# Refining a Four-Helix Minibinder Against an LprI-like Domain

The target is the lysozyme inhibitor LprI-like N-terminal domain-containing protein from Acinetobacter.

Target sequence: MKILIALILTTIPFATYAMCENERSNGTTISINECYKKEAQKSDKKIMQVYTNYKNTLNTTEQKNLLEVQRSWISYKMKQCNFEVASYGTIAGQLHAQCMINMNNRRINELKYMQDCGLESSSNFCMNYRPA

Starting binder: NIFDEFDKMDADELFDALEKLVREAKEAGDSSEAIEQAFEYLIDNAGSRVTSAILLILSEEADE

This is the structural model for those sequences.
């Protein structure tokens, strides 16, 4: 009677989220690098959409200040990822793309949190107490 | 070529160069659509390193 419930809970597959998994297993060096480039570009388009969504909730002065923050963050991202891969050889491009995507994902969370702070108005200090 | 120059730039130099390219294109009468197509060409040929900067500059151009 209750075996079906337990079986359903134990058979839900966990999908792997490894980037370019098929190309790493079955592709060439060229096809692997193209997949990483595509994923990094997709990630950059996603963070730009998240940035634009937050920007559009702000007044003109705040939009200008956010632009300066975002420019500085892009500069930091480029320097950080260049630093992280400086000593690697043929896989440096793949590692660089992974670094860029990881930094984008963290920044996306920060931008969404700031936007949610403005919408909920739950605390005057919401941004100052955001999770690490 | 221009792609070799991009590889030598830090982020501030890259933002300045991209802003200059947009400004010069607008002064020449190029449409926003033509500028976007040119920057997509840059993304495809310059690699992912500069994509964030290019997209940010394009988003600012759309607001003007």

Every structure and every effect on binding described here is a structure prediction model's reasonable guess, not a measurement, and whether any of these designs really binds is unknown.

## The loop between helices 3 and 4

The first candidate carried a single substitution, A46T, in the loop that leads into helix 4. It was predicted to be an improvement on the starting design. Ala46 had no lasting contact with the target. With threonine there, the backbone at position 46 formed a hydrogen bond to the target's Lys37, and the binder's Ser48 settled against the same lysine. Because the new bond comes from the backbone, the threonine side chain can have helped only indirectly, and the contacts do not show how. A46T was carried forward.

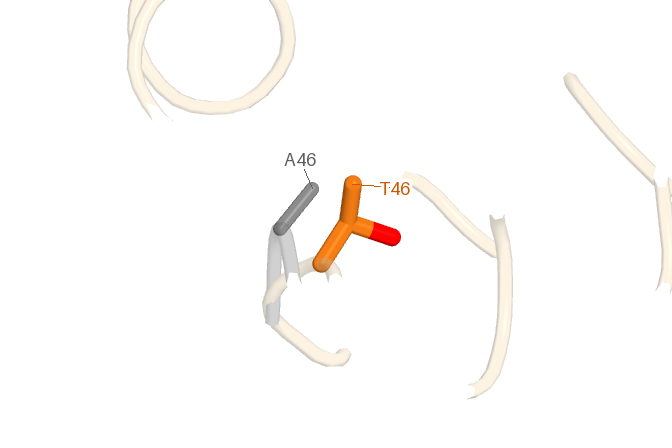
Close-up of A46T, with the old side chain in gray and the new one in orange; target residues are blue in such views, but none is close enough to be drawn here. Dashes in these pictures mark polar contacts in a single prediction; only those that persist from model to model count as bonds in the text.

## Helix 4 and its neighbors

The next candidate added S59Q, near the end of helix 4. Introducing S59Q was predicted to raise binding to the target. Ser59 already rested against the target's Met48, and Gln59 kept that contact. Glutamine is the longer side chain, so it may cover the methionine more fully. The current lead now held both A46T and S59Q.

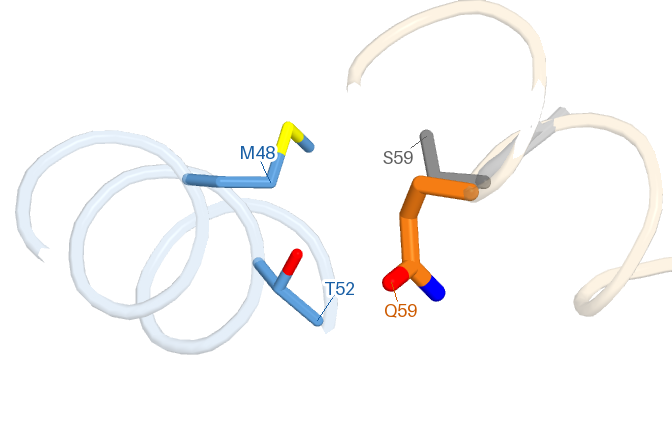
Close-up of S59Q beside the target's Met48 and Thr52.

Three substitutions came together in the following candidate: E19D in helix 2, T46A in the loop and Q59P in helix 4. The triple variant was predicted to bind the target far less avidly than the current lead. In the lead, Glu19 formed a salt bridge with the target's Arg71, the backbone of Thr46 bonded to Lys37, and Gln59 lay on Met48. The model could not place the changed binder with confidence, so there are no new contacts to compare. Proline generally fits poorly inside a helix, which may have mattered, but the three changes cannot be separated. The lead stayed as it was.

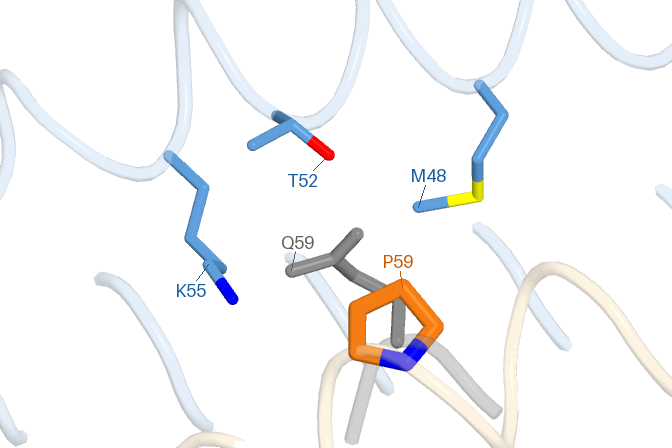
Close-up of Q59P, with the target's Met48, Thr52 and Lys55.

S52A was tried next, midway along helix 4. For the binder in complex with the target, it was predicted to be a strongly affinity-reducing change. Ser52 had hydrogen-bonded to the target's Asp44 and Lys77 and rested on Ile74; Ala52 only grazed Asp44. Nearby, the binder's Arg49 lost its contact with Met78, and Leu56 lost Gln70. Alanine's side chain can neither hydrogen-bond nor cover much surface, so it probably gave up the polar contacts without offering anything in return. Ser52 was kept.

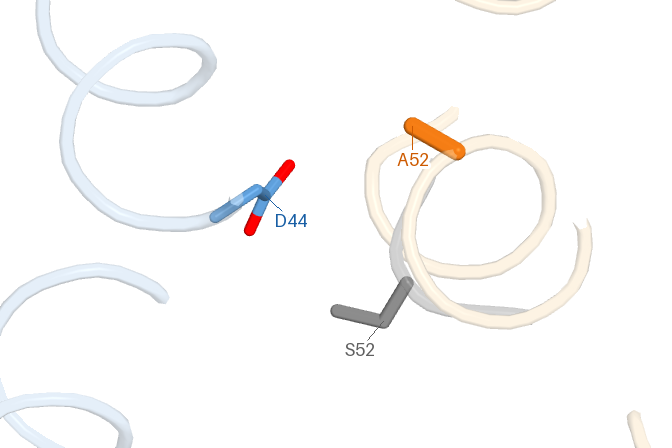
Close-up of S52A near the target's Asp44, with the old binder laid onto the new pose.

Another candidate combined E40V in helix 3 with L55Y and E60V in helix 4. Together they were predicted to be a setback. Position 40 had no lasting target contact before or after. Tyr55 touched the same target residues as Leu55 had: Asp44, Lys45 and Met48. Val60 stayed against Leu67 but lost the salt bridge that Glu60 had made with Arg71. Other contacts shifted too: Thr51 exchanged its packing against the target's Asp44 for a hydrogen bond, the backbone of Ser52 also bonded to that aspartate, and Arg49 left Met78. Valine has no charge to pair with Arg71, which is one plausible cost, though the grouping leaves it unproven. None of the three was kept.

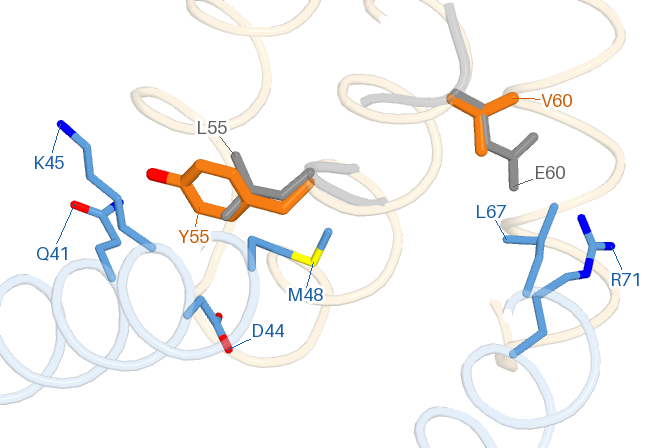
Close-up of L55Y and E60V among the target's Gln41, Asp44, Lys45, Met48, Leu67 and Arg71.

Positions 55 and 60 changed again in the next candidate, as L55A and E60D, alongside D10R in the loop before helix 2. Introducing the three was predicted to lower binding to the target sharply. In the lead, Asp10 made only slight contact with Met78, while Leu55 and Glu60 held the contacts described above. The model gave no trustworthy placement for the variant. Alanine covers much less surface than leucine, which may have hurt, but the blame cannot be divided among the three. The lead was unchanged.

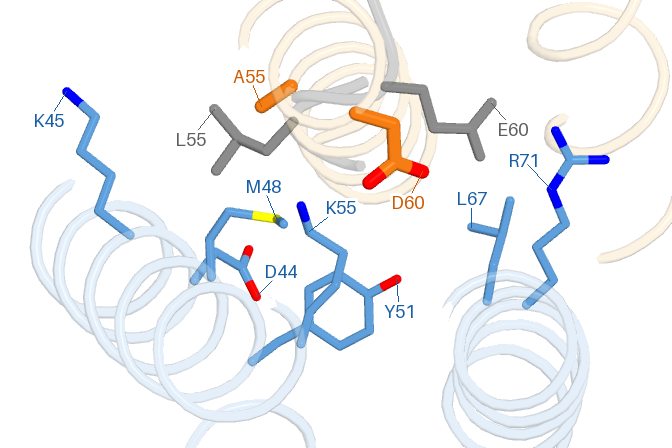
Close-up of L55A and E60D, laid onto the earlier design's pose, with the target's Asp44, Lys45, Met48, Tyr51, Lys55, Leu67 and Arg71.

A53H, also in helix 4, was then tested alone. The A53H variant was predicted to bind the target far less avidly than the current lead. Ala53 had made only light contact with Ile74, whereas His53 pressed against both Ile74 and Met78. The binder's Ala11 also reached Lys79, and Asp12 hydrogen-bonded to Ser75; the one listed loss was Leu56's contact with Gln70. The contact list therefore does not account for the result. One possibility is that histidine is simply too bulky for a spot that alanine fits. Ala53 stayed.

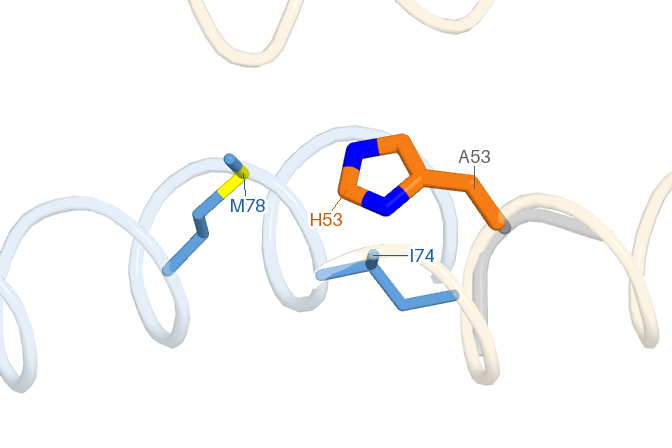
Close-up of A53H beside the target's Ile74 and Met78.

T51P altered the first half of helix 4. For the binder in complex with the target, it was predicted to be a strongly affinity-reducing change. Thr51 had lain against the target's Asp44, which Pro51 scarcely met. The whole pose moved: Thr46 lost its backbone bond to Lys37, Arg49 lost Met78, and Leu55 lost Asp44, while Ser52 gained a backbone bond to Asp44. Proline tends to disturb a helix, which may be why the effects spread so far beyond position 51. Thr51 was retained.

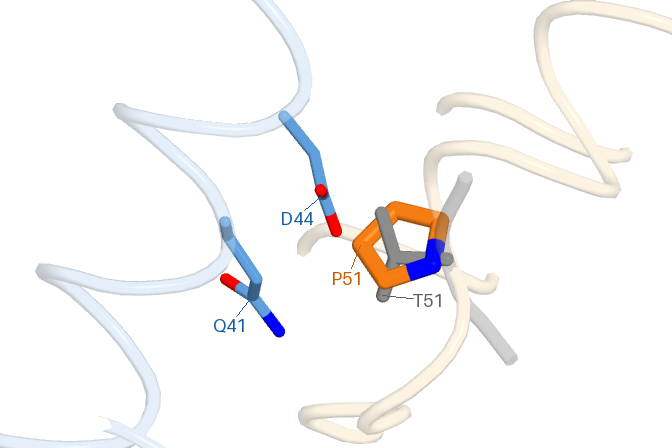
Close-up of T51P near the target's Gln41 and Asp44.

The next candidate joined S48Q, R49N and E60M, all in helix 4. The set was predicted to be a wash. Ser48 had rested on Lys37; Gln48 turned to Ala40 and Met100 instead. Asn49 kept Arg49's contact with Met78, gave up His96 and gained a hydrogen bond to Asn82. Met60 stayed on Leu67 without the salt bridge to Arg71. Elsewhere, Gln59 gained a hydrogen bond to Thr52, and Ser52 came away from Ile74. The new contacts may have offset the lost ones, but the grouping hides each share. The lead did not change.

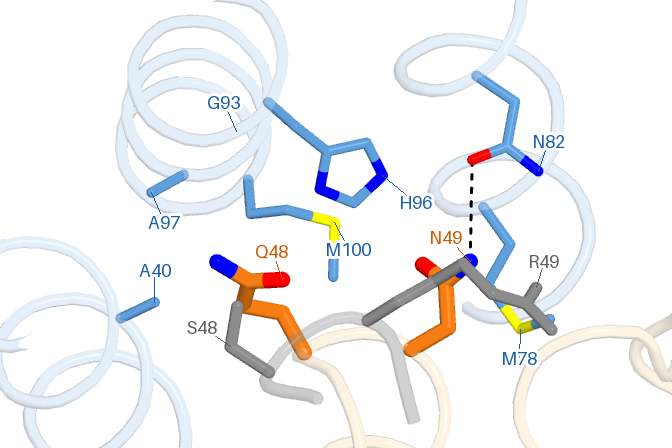
Close-up of S48Q and R49N among the target's Ala40, Met78, Asn82, Gly93, His96, Ala97 and Met100.

## Helix 1

F6L moved attention to helix 1. Introducing it was predicted to leave binding to the target essentially intact. Neither Phe6 nor Leu6 had a lasting contact with the target. Both side chains are hydrophobic, and with no role at the interface the exchange probably had little to disturb. Phe6 remained in the lead.

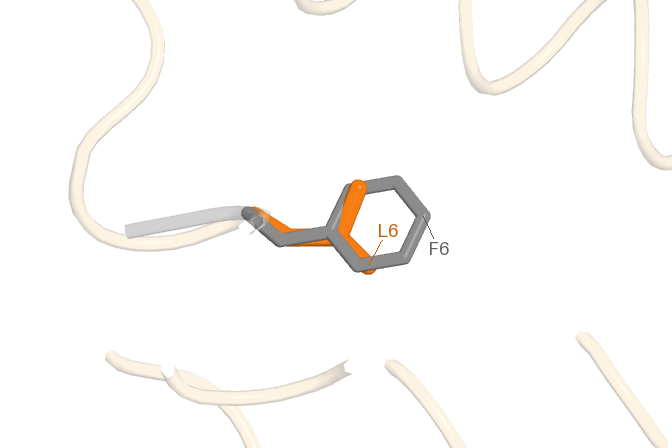
Close-up of F6L, where no target residue is close enough to be drawn.

## The inner face of helix 4

The following candidate brought S48A, R49H and S52L together. This variant was predicted to bind the target more avidly than the current lead. Ala48 stayed against Lys37, as Ser48 had. His49 made only light contact with Met78, His96 and Met100, where Arg49 had rested firmly on the first two. Leu52 lost Ser52's hydrogen bonds to Asp44 and Lys77, but lay against Asp44, Ile47, Met48 and Ile74. Leu55 also let go of Lys45. A larger, greasy side chain suits the hydrophobic Ile47, Met48 and Ile74, so leucine may repay the lost polar contacts, although three changes arrived at once. All three were carried forward with A46T and S59Q.

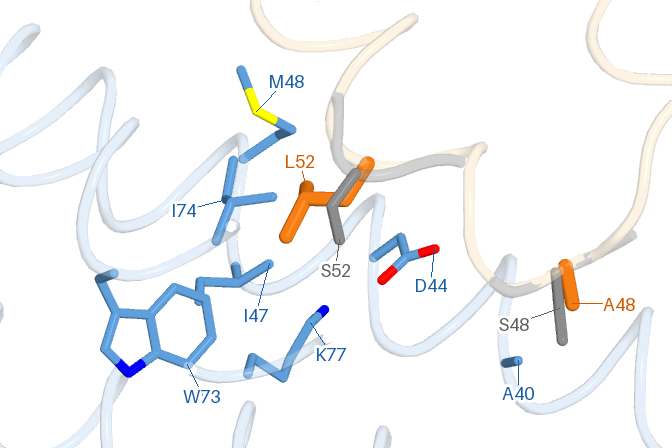
Close-up of S52L and S48A among the target's Ala40, Asp44, Ile47, Met48, Trp73, Ile74 and Lys77.

H49R then restored arginine at one of those positions. For the binder in complex with the target, it was predicted to be an affinity-neutral change. Arg49 recovered its packing against Met78 and His96, yet the outcome hardly moved. Those contacts therefore seem to contribute little in this setting, and R49H probably was not the main source of the preceding gain. The lead kept His49.

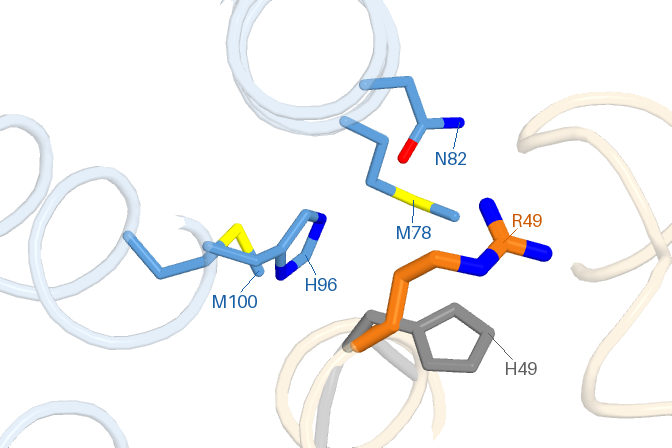
Close-up of H49R near the target's Met78, Asn82, His96 and Met100.

A53H was tried once more, now beside Leu52. It was again predicted to be a severe setback. His53 lay against Ile74, Asp12 hydrogen-bonded to Ser75, and Thr51 both touched and hydrogen-bonded to Gln41. In exchange, Leu56 lost its contact with Ile74. Histidine's bulk may have displaced that leucine from the isoleucine, though the contacts alone hardly explain so large a drop. Ala53 stayed in place.

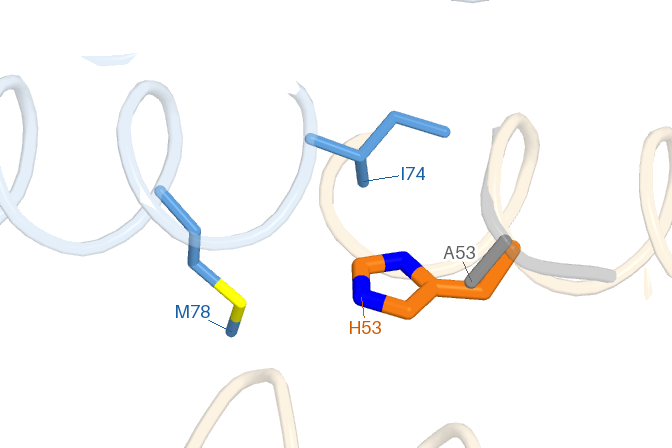
Close-up of A53H in the later lead, beside the target's Ile74 and Met78.

## The end of helix 3

D44E changed the binder's own Asp44, in helix 3. Introducing it was predicted to leave binding to the target about the same. The backbone at this position hydrogen-bonded to the target's Lys37 both before and after. Since that bond does not come from the side chain, and both residues are acidic, the swap probably altered little that mattered. Asp44 was kept.

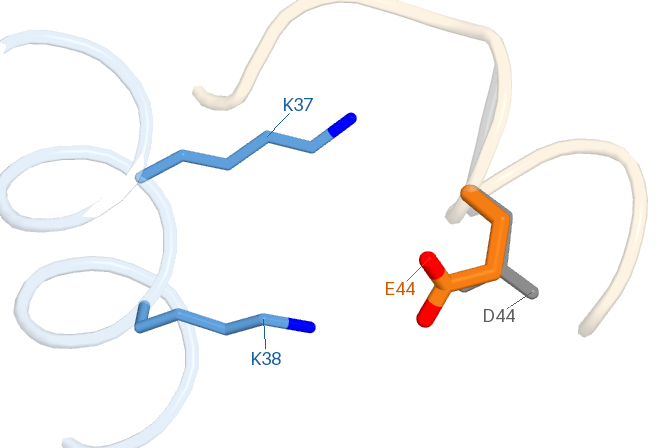
Close-up of D44E near the target's Lys37 and Lys38.

## Helix 2

F15S was made in helix 2. The F15S variant was predicted to bind the target far less avidly than the current lead. Phe15 had rested on the target's Arg71 and Ile74; with serine, the model no longer found a dependable placement. Serine is small and polar, so it probably cannot replace the broad hydrophobic cover of an aromatic ring. Phe15 was retained.

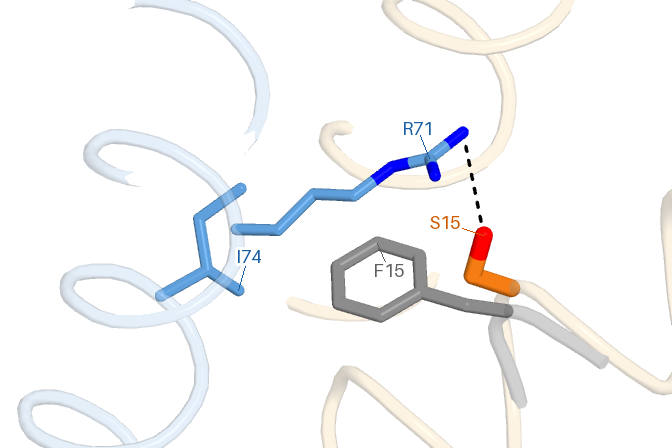
Close-up of F15S beside the target's Arg71 and Ile74.

E19I changed another helix 2 position. For the binder in complex with the target, it was predicted to be a strongly affinity-reducing change. Glu19's salt bridge with Arg71 disappeared, and Ile19 met that arginine only lightly. Thr51 gained packing and a hydrogen bond at Gln41, and Leu55 regained Lys45, but neither made up the difference. Isoleucine carries no charge to pair with arginine, the likeliest reason for the loss. Glu19 stayed.

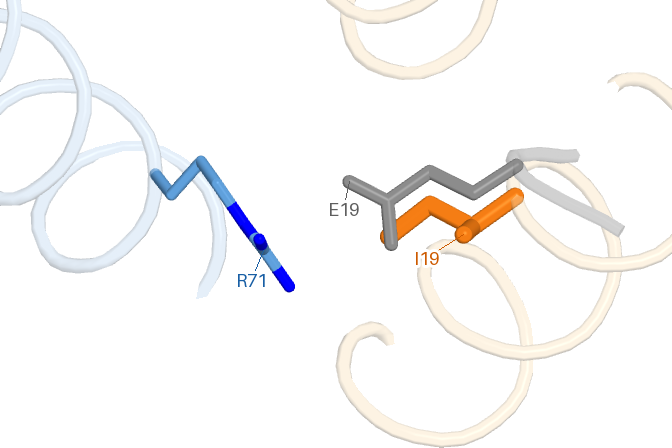
Close-up of E19I beside the target's Arg71.

The overall best design therefore carries A46T, S48A, R49H, S52L and S59Q, and is predicted to bind far better than the starting binder.

Final design: NIFDEFDKMDADELFDALEKLVREAKEAGDSSEAIEQAFEYLIDNTGAHVTLAILLILQEEADE

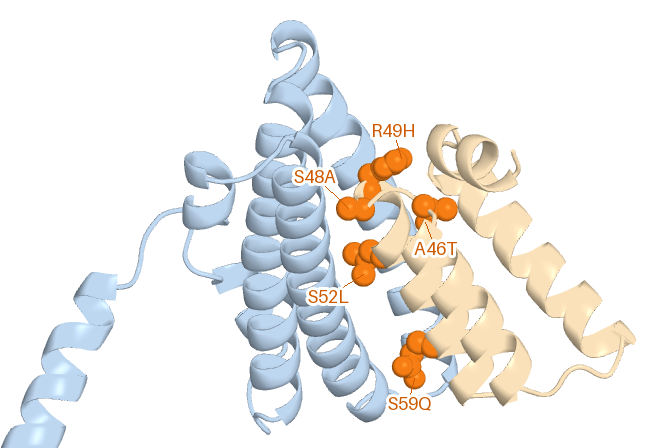
The whole final complex, with the target in pale blue, the binder in pale orange and the side chains that differ from the start as orange spheres.

## What this target wants from a binder

The predictions favor a binder that pairs a hydrophobic face with a few well-placed charges. In helix 2, they favor an aromatic residue at position 15, over Arg71 and Ile74, and an acidic one at 19 to pair with Arg71. Both were tested alone, and both losses were large.

In helix 4, position 52 appears to need a side chain that does real work. Serine managed it with hydrogen bonds, and leucine seems to do so with hydrophobic cover, while alanine did neither. Leucine's own share of the gain remains unproven. Leu56, which spans Met48, Tyr51, Leu67, Gln70, Arg71 and Ile74, looks central but was never changed. Leu55 is probably worth keeping, though it was altered only in company.

Around Lys37, the predictions favor the backbone contacts from helix 3 and the loop, with threonine at 46. At position 59, glutamine is favored over serine against Met48. Positions 6, 44 and 49 tolerated the single swaps tried. Position 60 is less clear, since its salt bridge was lost in both a worse group and a neutral one.

What the predictions advise against is histidine at 53, which failed in two different leads, and proline at 51. Proline at 59 is also suspect, though it was tried only alongside other changes.